Biochemist: What is the target, and where is the site?

Structural biologist: It is the enzyme 3-hydroxyanthranilate 3,4-dioxygenase. The site spans a helical stretch, neighbouring strands and loops, and mixes charged and hydrophobic side chains. Every structure and outcome here is computed, with predicted complexes judged at their interface, rather than measured.

Biochemist: The target sequence is: MRELKPFNFREWIDQHRHLLKPPVCNKQVFEDTEFIIMVVGGPNRRKDYHYDEGEEFFYQIEGDMVLKIMEDGKPKDIRIREGDIFLLPPRIPHSPQRFADTVGLVIERKRRPSEKDGLLWYCDNCSNLLYEEYFQLENIEKDLPPVFERFYSSKENRTCKKCGTVMEVP

The starting antibody Fv is: VH: EVQLLESGGGLVQPGGSLRLSCAASGFDVEGHRLSWVRQAPGKGLEWVSAIRGSDDETYYADSVKGRFTISRDNSKNTLYLQMNSLRAEDTAVYYCAKFGLTRHYWGQGTLVTVSS VL: DIQMTQSPSSLSASVGDRVTITCRASQSIGNDLNWYQQKPGKAPKLLIYAASRRQSGVPSRFSGSGSGTDFTLTISSLQPEDFATYYCQQQGSNGRVTFGQGTKVEIK

Folding the sequences together gives this model.
């Protein structure tokens, strides 16, 4: 049985700040829960977009972030300023951009067995879809790296079929 | 570790101009709220200006509005304060500062003296 | 704009004394009140954040209390290195910052 005892969130964040920077950049506040509550740092400038069937809640505790989304085939930047909250609707491809020494809170829900997550890449030049892969997310540490490997190891996948631009491997 | 280092202070005549710099390390000036605070000799701390995170929204104390401009250069990771139409009452040590949720950082300060 | 009124403006005390400094905000600020220590020729140093939380490395003789409009910094047993000027500080949502006028703590 989990002990029912509140703790101070600001102190918890200070104790875990070393995990809020590369290579880790995040820490779950509670383990094995229906709500997935994460504290996320930076820097992190990713080109992949994530897709899931649930809502995602964002709160910037220290500093800003930019959430890139894909809306009607066009990229859009949503600035989430220090102190702002934002609720992302389901099934919108999104790519968080985070600055060094920032602290954000992200809340998601546990996936249902029938749901799949996705990773997507879009052309830097014309926003044409380069690659998409959907999978059942059971373990973020094990399930995501093979998808990144499949995309980045293939020059064919990284080459835009509309304009010919080739995305570089990071 | 977060560090801030001011430079560019000196002696200037009334009506003159001066630009202060604050070199930052340990964080990206892009994405963070940063402030200038000054302290006249023998006096207390006075907030001067702030610039917000990624959108470059700026704020000024009434005593400097229209004369001072805060800005940053993300490629150099540096904060600036352009001071125009300087007056004797602007004489102070100028600090750059980062005021976070639980951790605050200050530079060493740079002295600006406005005198004929 | 929120005004911060600090009291007293100065005080004299001996090593070992208990020192109390107060700060009053012109409107409620919850617990968003910080305390700073400043020594001559040095930048201010954060002692207390969120009204009552000690910053890392700050001795346990420093404590803060209060919420809303009335706040107190207490030094339970004054040490030689504690002779300095103390400021309370509040930060608005738009990045504006307000300091109290300061309290100079001097050796008796």
């Amino acid at each position: 049985m989990r002990e029912l005892k509140p703790f101070n969130f600001r102190e918890w964040i200070d104790q875990h700040r070393h995990l809020l920077k590369p290579p880790v950049c995040n820490k779950q506040v509670f383990e094995d829960t229906e709500f997935i509550i994460m504290v996320v740092g930076g820097p992190n400038r990713r080109k992949d977009y994530h897709y899931d069937e649930g809502e995602e809640f964002f709160y910037q505790i220290e500093g800003d972030m930019v959430l890139k989304i894909m809306e009607d085939g066009k990229p859009k930047d949503i600035r989430i300023r220090e102190g702002d909250i934002f609720l992302l609707p389901p099934r919108i491809p999104h790519s968080p951009q985070r600055f060094a020494d920032t602290v954000g809170l992200v809340i998601e829900r546990k996936r249902r067995p029938s749901e799949k997550d996705g990773l997507l890449w879009y052309c830097d030049n014309c926003s044409n879809l380069l690659y998409e892969e959907y999978f059942q997310l059971e373990n973020i540490e094990k399930d995501l790296p093979p998808v990144f490997e499949r995309f980045y190891s293939s020059k064919e996948n990284r080459t835009c079929k509309k304009c010919g631009t080739v995305m570089e491997v990071p | 570790e977060v560090q801030l280092l001011e430079s560019g202070g000196g002696l200037v005549q009334p009506g003159g101009s001066l630009r202060l710099s604050c070199a930052a390390s340990g964080f990206d000036v892009e994405g963070h709220r940063l402030s200038w605070v000054r302290q006249a000799p023998g006096k207390g701390l006075e907030w001067v200006s702030a610039i917000r995170g990624s959108d470059d929204e700026t704020y000024y104390a009434d005593s400097v509005k229209g004369r001072f401009t805060i800005s940053r250069d993300n490629s150099k990771n540096t904060l600036y304060l352009q001071m125009n139409s300087l007056r004797a009452e602007d004489t102070a040590v100028y600090y750059c500062a980062k005021f976070g949720l639980t951790r605050h950082y200050w530079g060493q300060g740079t002295l600006v003296t406005v005198s004929s | 704009d929120i005004q911060m009124t600090q009291s007293p403006s100065s005080l004299s005390a001996s090593v070992g004394d208990r020192v109390t400094i107060t700060c009053r905000a012109s409107q409620s600020i919850g617990n968003d009140l910080n305390w700073y220590q400043q020594k001559p020729g040095k930048a201010p140093k954060l002692l207390i954040y969120a009204a009552s939380r000690r910053q890392s490395g700050v001795p346990s003789r420093f404590s803060g209390s209060g919420s809303g409009t009335d706040f107190t910094l207490t030094i339970s047993s004054l040490q030689p290195e504690d002779f300095a000027t103390y400021y309370c500080q509040q930060q608005g949502s738009n990045g504006r910052v307000t300091f109290g006028q300061g309290t100079k703590v001097e050796i008796k």

Numbering is sequential along each chain, with H: and L: marking the binder's heavy and light chains, and target residues unprefixed. What does H:D55H + H:Y59F + H:G100L + H:T102D do?

Structural biologist: Predicted affinity is much lower, and no reliable pose emerges. In the incumbent, our best design so far, H:D55 forms a salt bridge with R81 and H:T102 hydrogen-bonds to D14 and R17, while H:Y59 and H:G100 only graze the target. Aspartate beside D14 might be repelled, but no swap is isolated.

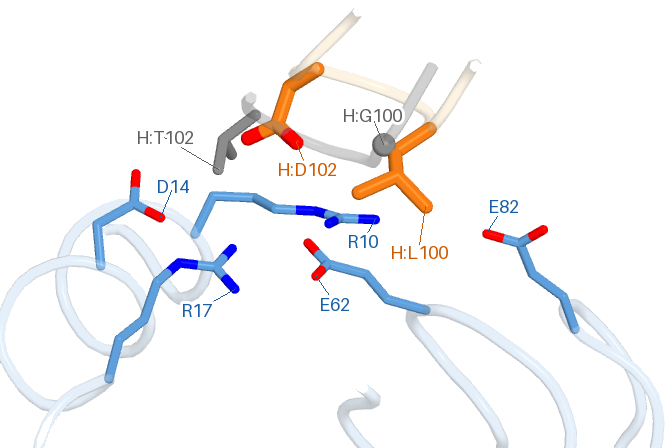
H:T102D and H:G100L near R10, D14, R17, E62 and E82, with old side chains gray, new ones orange and target residues blue. Each close-up shows one of several predicted models, with close polar atoms joined by dashes; the text follows the consensus of the predictions, so the two can differ.

Biochemist: And H:E30D, in CDR-H1?

Structural biologist: It comes out behind in the prediction. The shorter acid still rests against F99, but H:D28 stops packing on A100 and H:S54 loses its hydrogen bonds to D64, suggesting that the neighbouring loops shift.

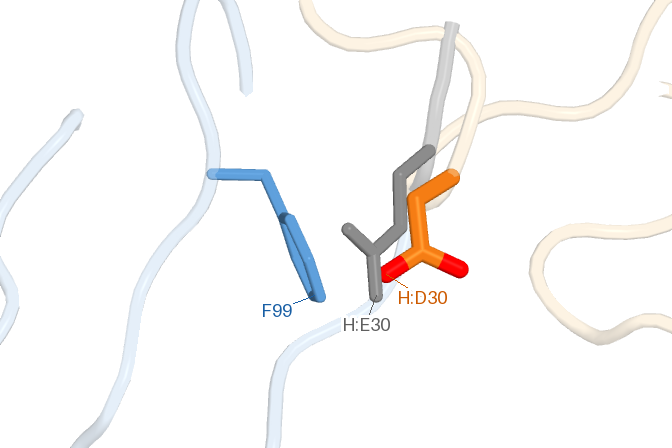
H:E30D beside F99.

Biochemist: What about H:D28E + H:E30D + H:H32N + L:R53T?

Structural biologist: The predicted effect is negative. H:E28 and H:D30 preserve the old contacts. H:N32 still hydrogen-bonds to the A100 backbone but lacks the histidine ring's packing on D101 and T102. L:T53 trades a salt bridge with E11 for a hydrogen bond. The cost could be shared.

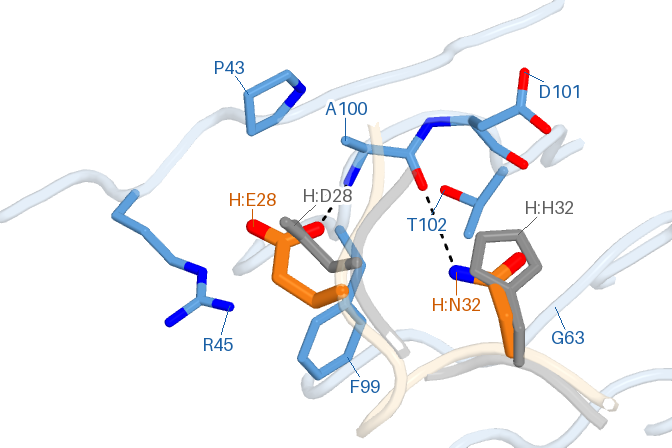
H:D28E and H:H32N with target residues including F99, A100, D101 and T102.

Biochemist: How does H:G100K + H:R103L + L:D32E fare?

Structural biologist: It is far inferior by the score, with no trustworthy pose. Leucine cannot reproduce the salt bridge from H:R103 to D14, and lysine adds bulk where H:G100 just brushes E62. Either might matter. L:D32 had only a marginal contact with R10.

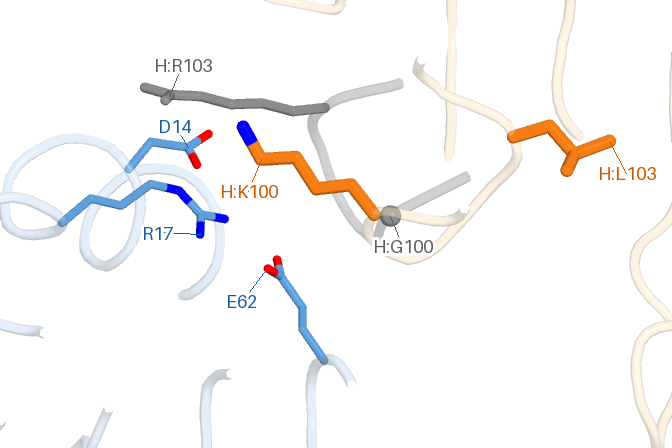
H:G100K and H:R103L near D14, R17 and E62.

Biochemist: What happens with H:S54N, in CDR-H2?

Structural biologist: Predicted affinity is essentially unchanged. Serine hydrogen-bonds to D64 and R79 and lies against F99. Asparagine bonds to the same charged residues through its backbone but leaves F99, so this polar exchange seems to offer no net gain.

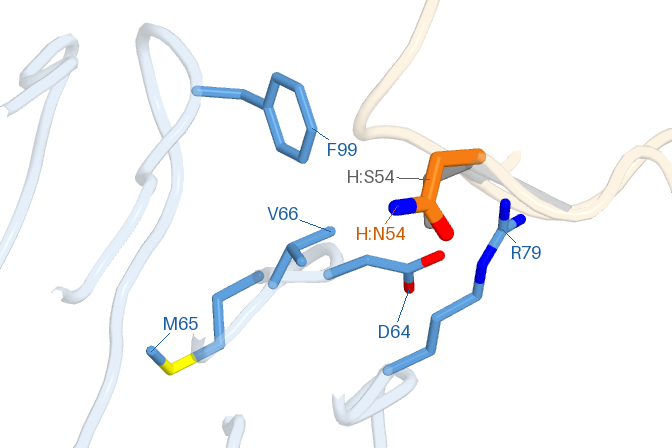
H:S54N among D64, M65, V66, R79 and F99.

Biochemist: And H:F27Y + H:G31K + H:L101F?

Structural biologist: This is predicted to weaken binding greatly, and the pose becomes uncertain. Originally H:F27 lies against D101, H:G31 bonds backbone to backbone with D64, and H:L101 nestles against R10, I61 and E62. Each replacement is larger, so crowding is plausible.

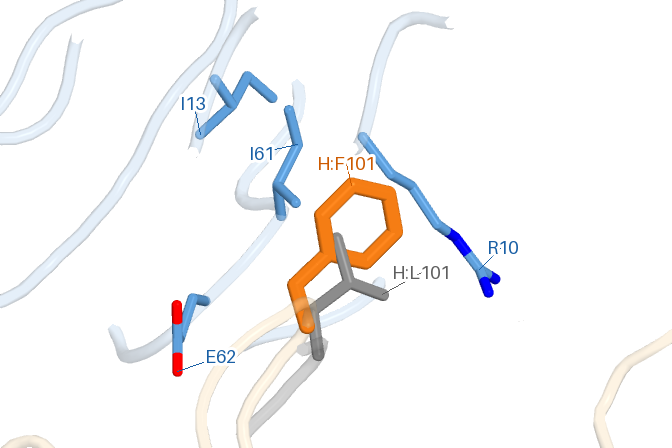
H:L101F with R10, I13, I61 and E62.

Biochemist: What does H:Y59T do?

Structural biologist: It comes out ahead in the prediction and becomes the incumbent. Tyrosine scarcely reaches R81, and threonine makes no stable contact, so the benefit looks indirect. H:R52 gains a salt bridge with D64, and the H:T102 backbone bonds to E62, although H:R33 and H:R52 let go of E82.

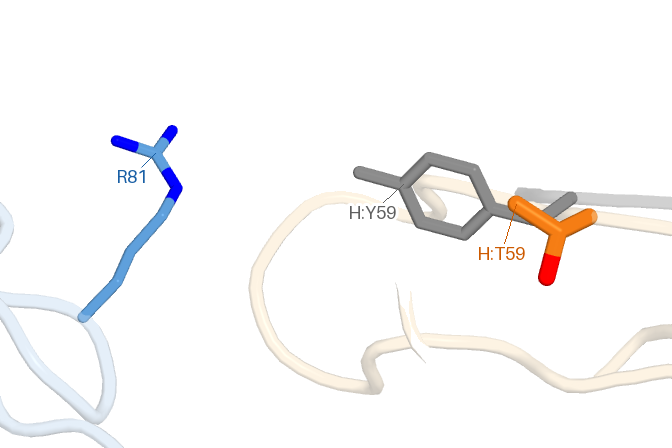
H:Y59T near R81.

Biochemist: From there, what about H:V29L + H:S54L + L:Q91K?

Structural biologist: Predicted affinity is higher, and all three swaps carry forward. H:L54 gives up serine's hydrogen bonds but packs against D64, V66, R79 and F99. L:K91 forms a salt bridge with E82 that glutamine lacked, while H:29 stays off the target. Covering hydrophobic surface and pairing charges may both help.

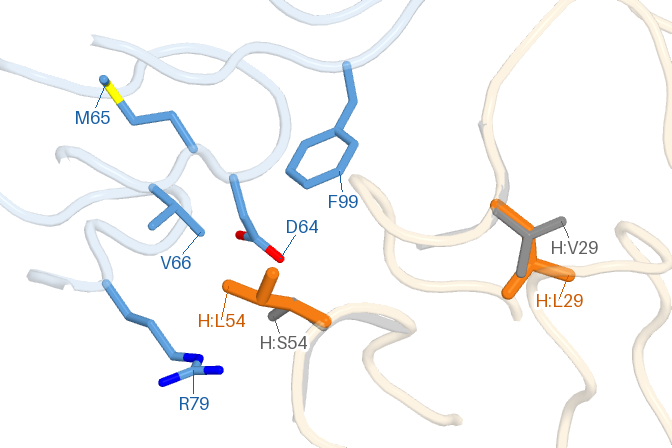
H:S54L and H:V29L with D64, M65, V66, R79 and F99.

Biochemist: And H:D28E + H:E30D + L:R53T + L:K91L?

Structural biologist: The variant is inferior by the score. H:E28 loses aspartate's hydrogen bond to A100 and its packing on F99, though H:D30 stays on that ring. L:T53 and L:L91 give up salt bridges with E11 and E82. H:R33 regains E82, apparently without compensating.

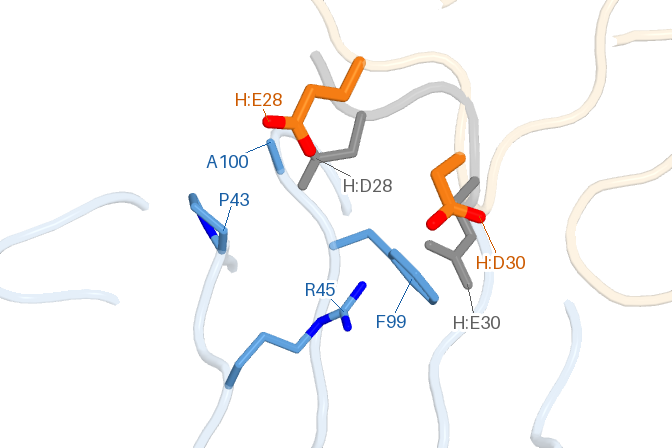
H:D28E and H:E30D near P43, R45, F99 and A100.

Biochemist: How about H:D28E + H:H32N + H:L54S?

Structural biologist: That is predicted to weaken binding. H:E28 reaches R45 for a salt bridge, but H:N32 again lacks the packing on D101 and T102. Serine at H:54 hydrogen-bonds to D64 while abandoning V66, R79 and F99. The lost packing probably outweighs the new polar contacts.

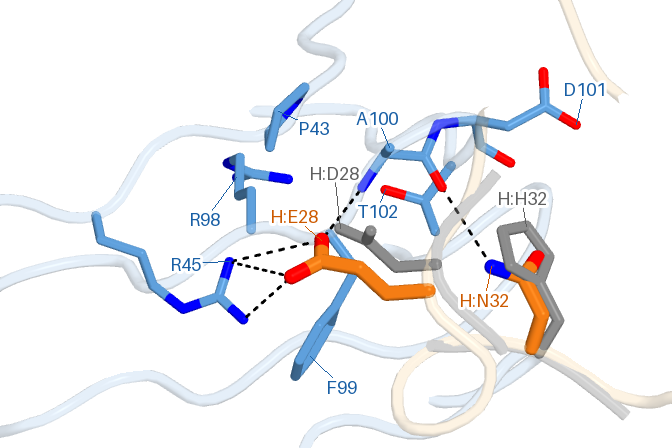
H:D28E and H:H32N with target residues including R45, F99, A100, D101 and T102.

Biochemist: What comes of H:R52K + H:G100R + H:T102I?

Structural biologist: The predicted effect is strongly negative, with no dependable pose. Isoleucine lacks the hydroxyl that lets H:T102 bond to D14 and R17, lysine may not mimic H:R52 at D64, and H:G100 again gives way to a bulky residue. Their effects cannot be separated.

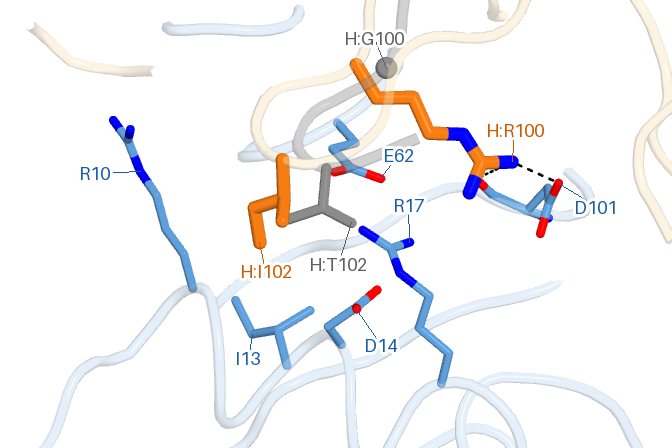
H:T102I and H:G100R with target residues including R10, D14, R17 and E62.

Biochemist: And H:E30P by itself?

Structural biologist: Predicted affinity is lower. Proline lies against F99 as glutamate does. A salt bridge that L:D32 makes with R10 in the incumbent disappears, but the local contacts do not explain that distant change.

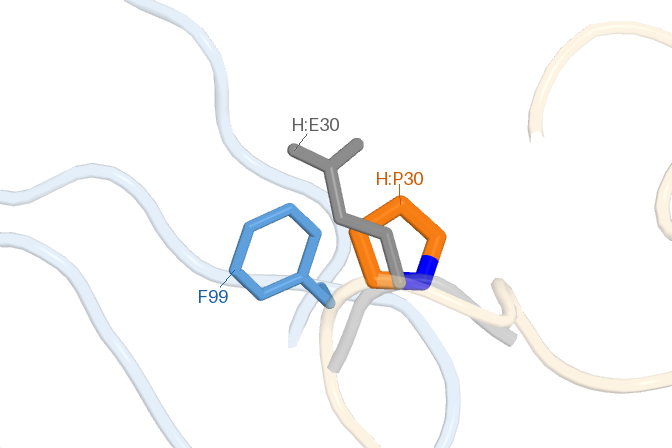
H:E30P beside F99.

Biochemist: What about H:E30P + H:D55G + L:D32E + L:R53T?

Structural biologist: This is predicted to strengthen binding, and it becomes the incumbent. H:P30 stays on F99, and L:E32 keeps the salt bridge with R10. H:G55 loses the bridge to R81, and L:T53 packs on E11 without arginine's charge. Elsewhere, H:D28 releases F99 and A100, H:R33 and H:R52 regain E82, and the H:G53 backbone bonds to D64. Glycine may let CDR-H2 resettle, and the longer acid may hold R10 more readily. Since proline alone is unfavorable, context evidently matters.

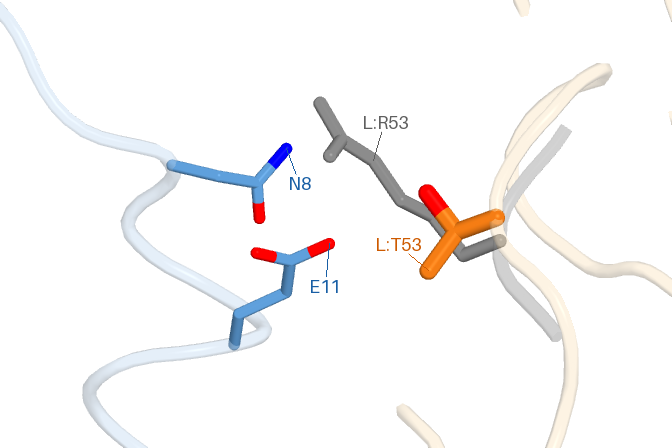
L:R53T near N8 and E11.

Biochemist: On that background, what does H:G31A do?

Structural biologist: It falls far behind in the prediction. Alanine keeps the backbone bond with D64 and adds contact with F99, and H:D28 recovers its contacts. However, H:P30 leaves F99, H:G53 loses D64 and H:L54 loses V66. Even a methyl group seems enough to displace the neighbours.

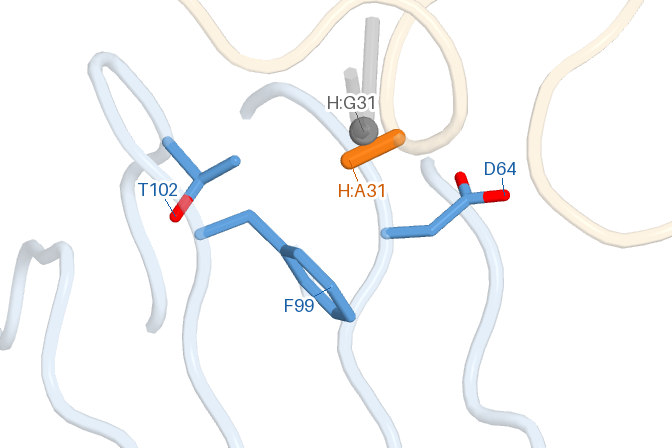
H:G31A with D64, F99 and T102.

Biochemist: And H:L101N, in CDR-H3?

Structural biologist: Predicted affinity is much lower. Leucine packs against R10, I13, I61 and E62, and its backbone bonds to E62. Asparagine hydrogen-bonds to the I61 backbone but packs only on E62, and H:K98 loses its salt bridge there. A polar amide appears to be a poor substitute against these isoleucines.

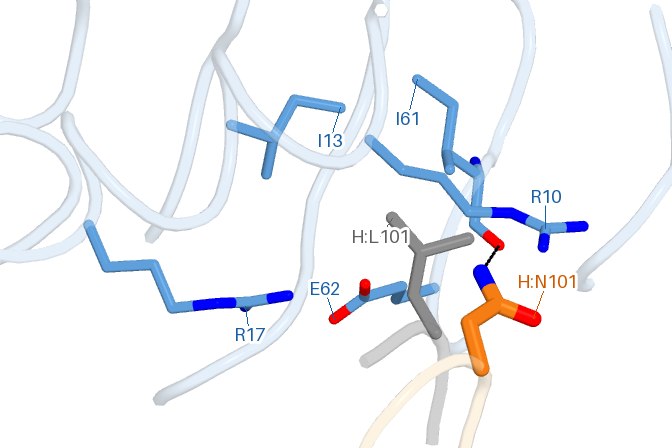
H:L101N with R10, I13, R17, I61 and E62.

Biochemist: How does H:R52K + H:L54S + H:G100S fare?

Structural biologist: It is far inferior by the score and has no credible pose. The swaps replace the arginine bonded to the E82 backbone, the leucine covering V66 and F99, and the glycine near E62. Every variant altering H:G100 loses its pose, which hints at tight space or a special backbone shape, although none changes it alone.

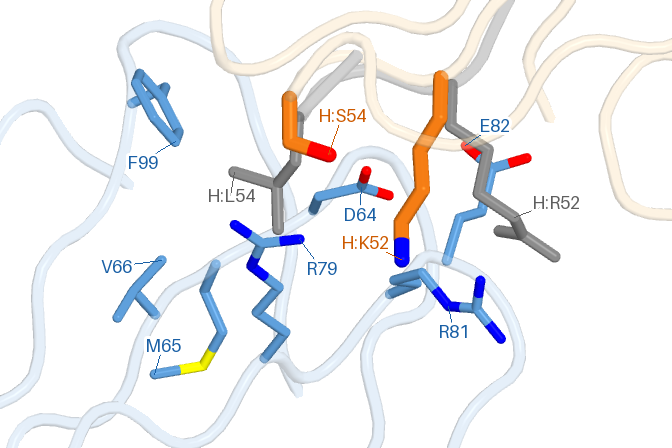
H:L54S and H:R52K laid onto the earlier design's pose, with target residues including D64, V66, R81, E82 and F99.

Biochemist: Which design is best overall?

Structural biologist: The one carrying H:V29L + H:E30P + H:S54L + H:D55G + H:Y59T + L:D32E + L:R53T + L:Q91K. Its predicted affinity is much higher than the starting design's, and its interface is confidently modelled. Its sequence is: VH: EVQLLESGGGLVQPGGSLRLSCAASGFDLPGHRLSWVRQAPGKGLEWVSAIRGLGDETTYADSVKGRFTISRDNSKNTLYLQMNSLRAEDTAVYYCAKFGLTRHYWGQGTLVTVSS VL: DIQMTQSPSSLSASVGDRVTITCRASQSIGNELNWYQQKPGKAPKLLIYAASTRQSGVPSRFSGSGSGTDFTLTISSLQPEDFATYYCQQKGSNGRVTFGQGTKVEIK

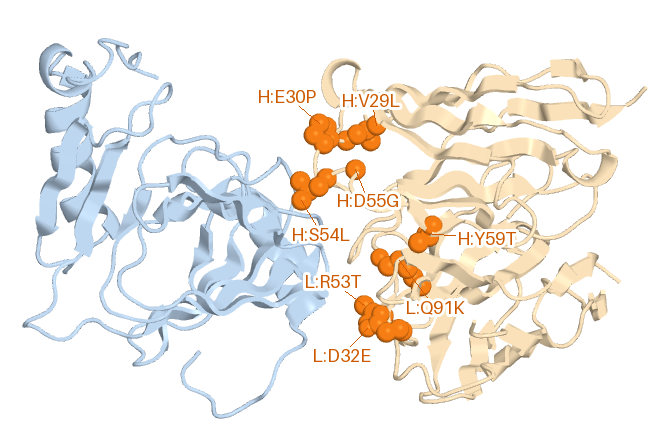
The final complex, with the target pale blue, the binder pale orange and side chains that differ from the start as orange spheres.

Biochemist: So what does this target want from a binder?

Structural biologist: The predictions favor compact hydrophobic contacts surrounded by matched charges. Leucine suits H:101, against I13 and I61, and apparently H:54, against V66 and F99. Glycine at H:31 allows a close backbone approach to D64, and histidine at H:32 bonds to A100 while covering D101 and T102.

Around these, the favored model pairs H:R33 with E82, H:K98 with E62 and H:R103 with D14. The acids H:D56, H:E57 and L:E32 meet R79, R81 and R10 respectively. H:T102 hydrogen-bonds to D14 and R17, and H:R52 to the E82 backbone. Most of these assignments rest on contacts rather than isolated swaps.

The predictions argue most clearly against enlarging H:G31 or putting a polar amide at H:101, and more tentatively against replacing H:G100, shortening H:E30 to aspartate or removing the H:H32 ring. They favor preserving the fit of neighbouring loops over adding a contact that disturbs it.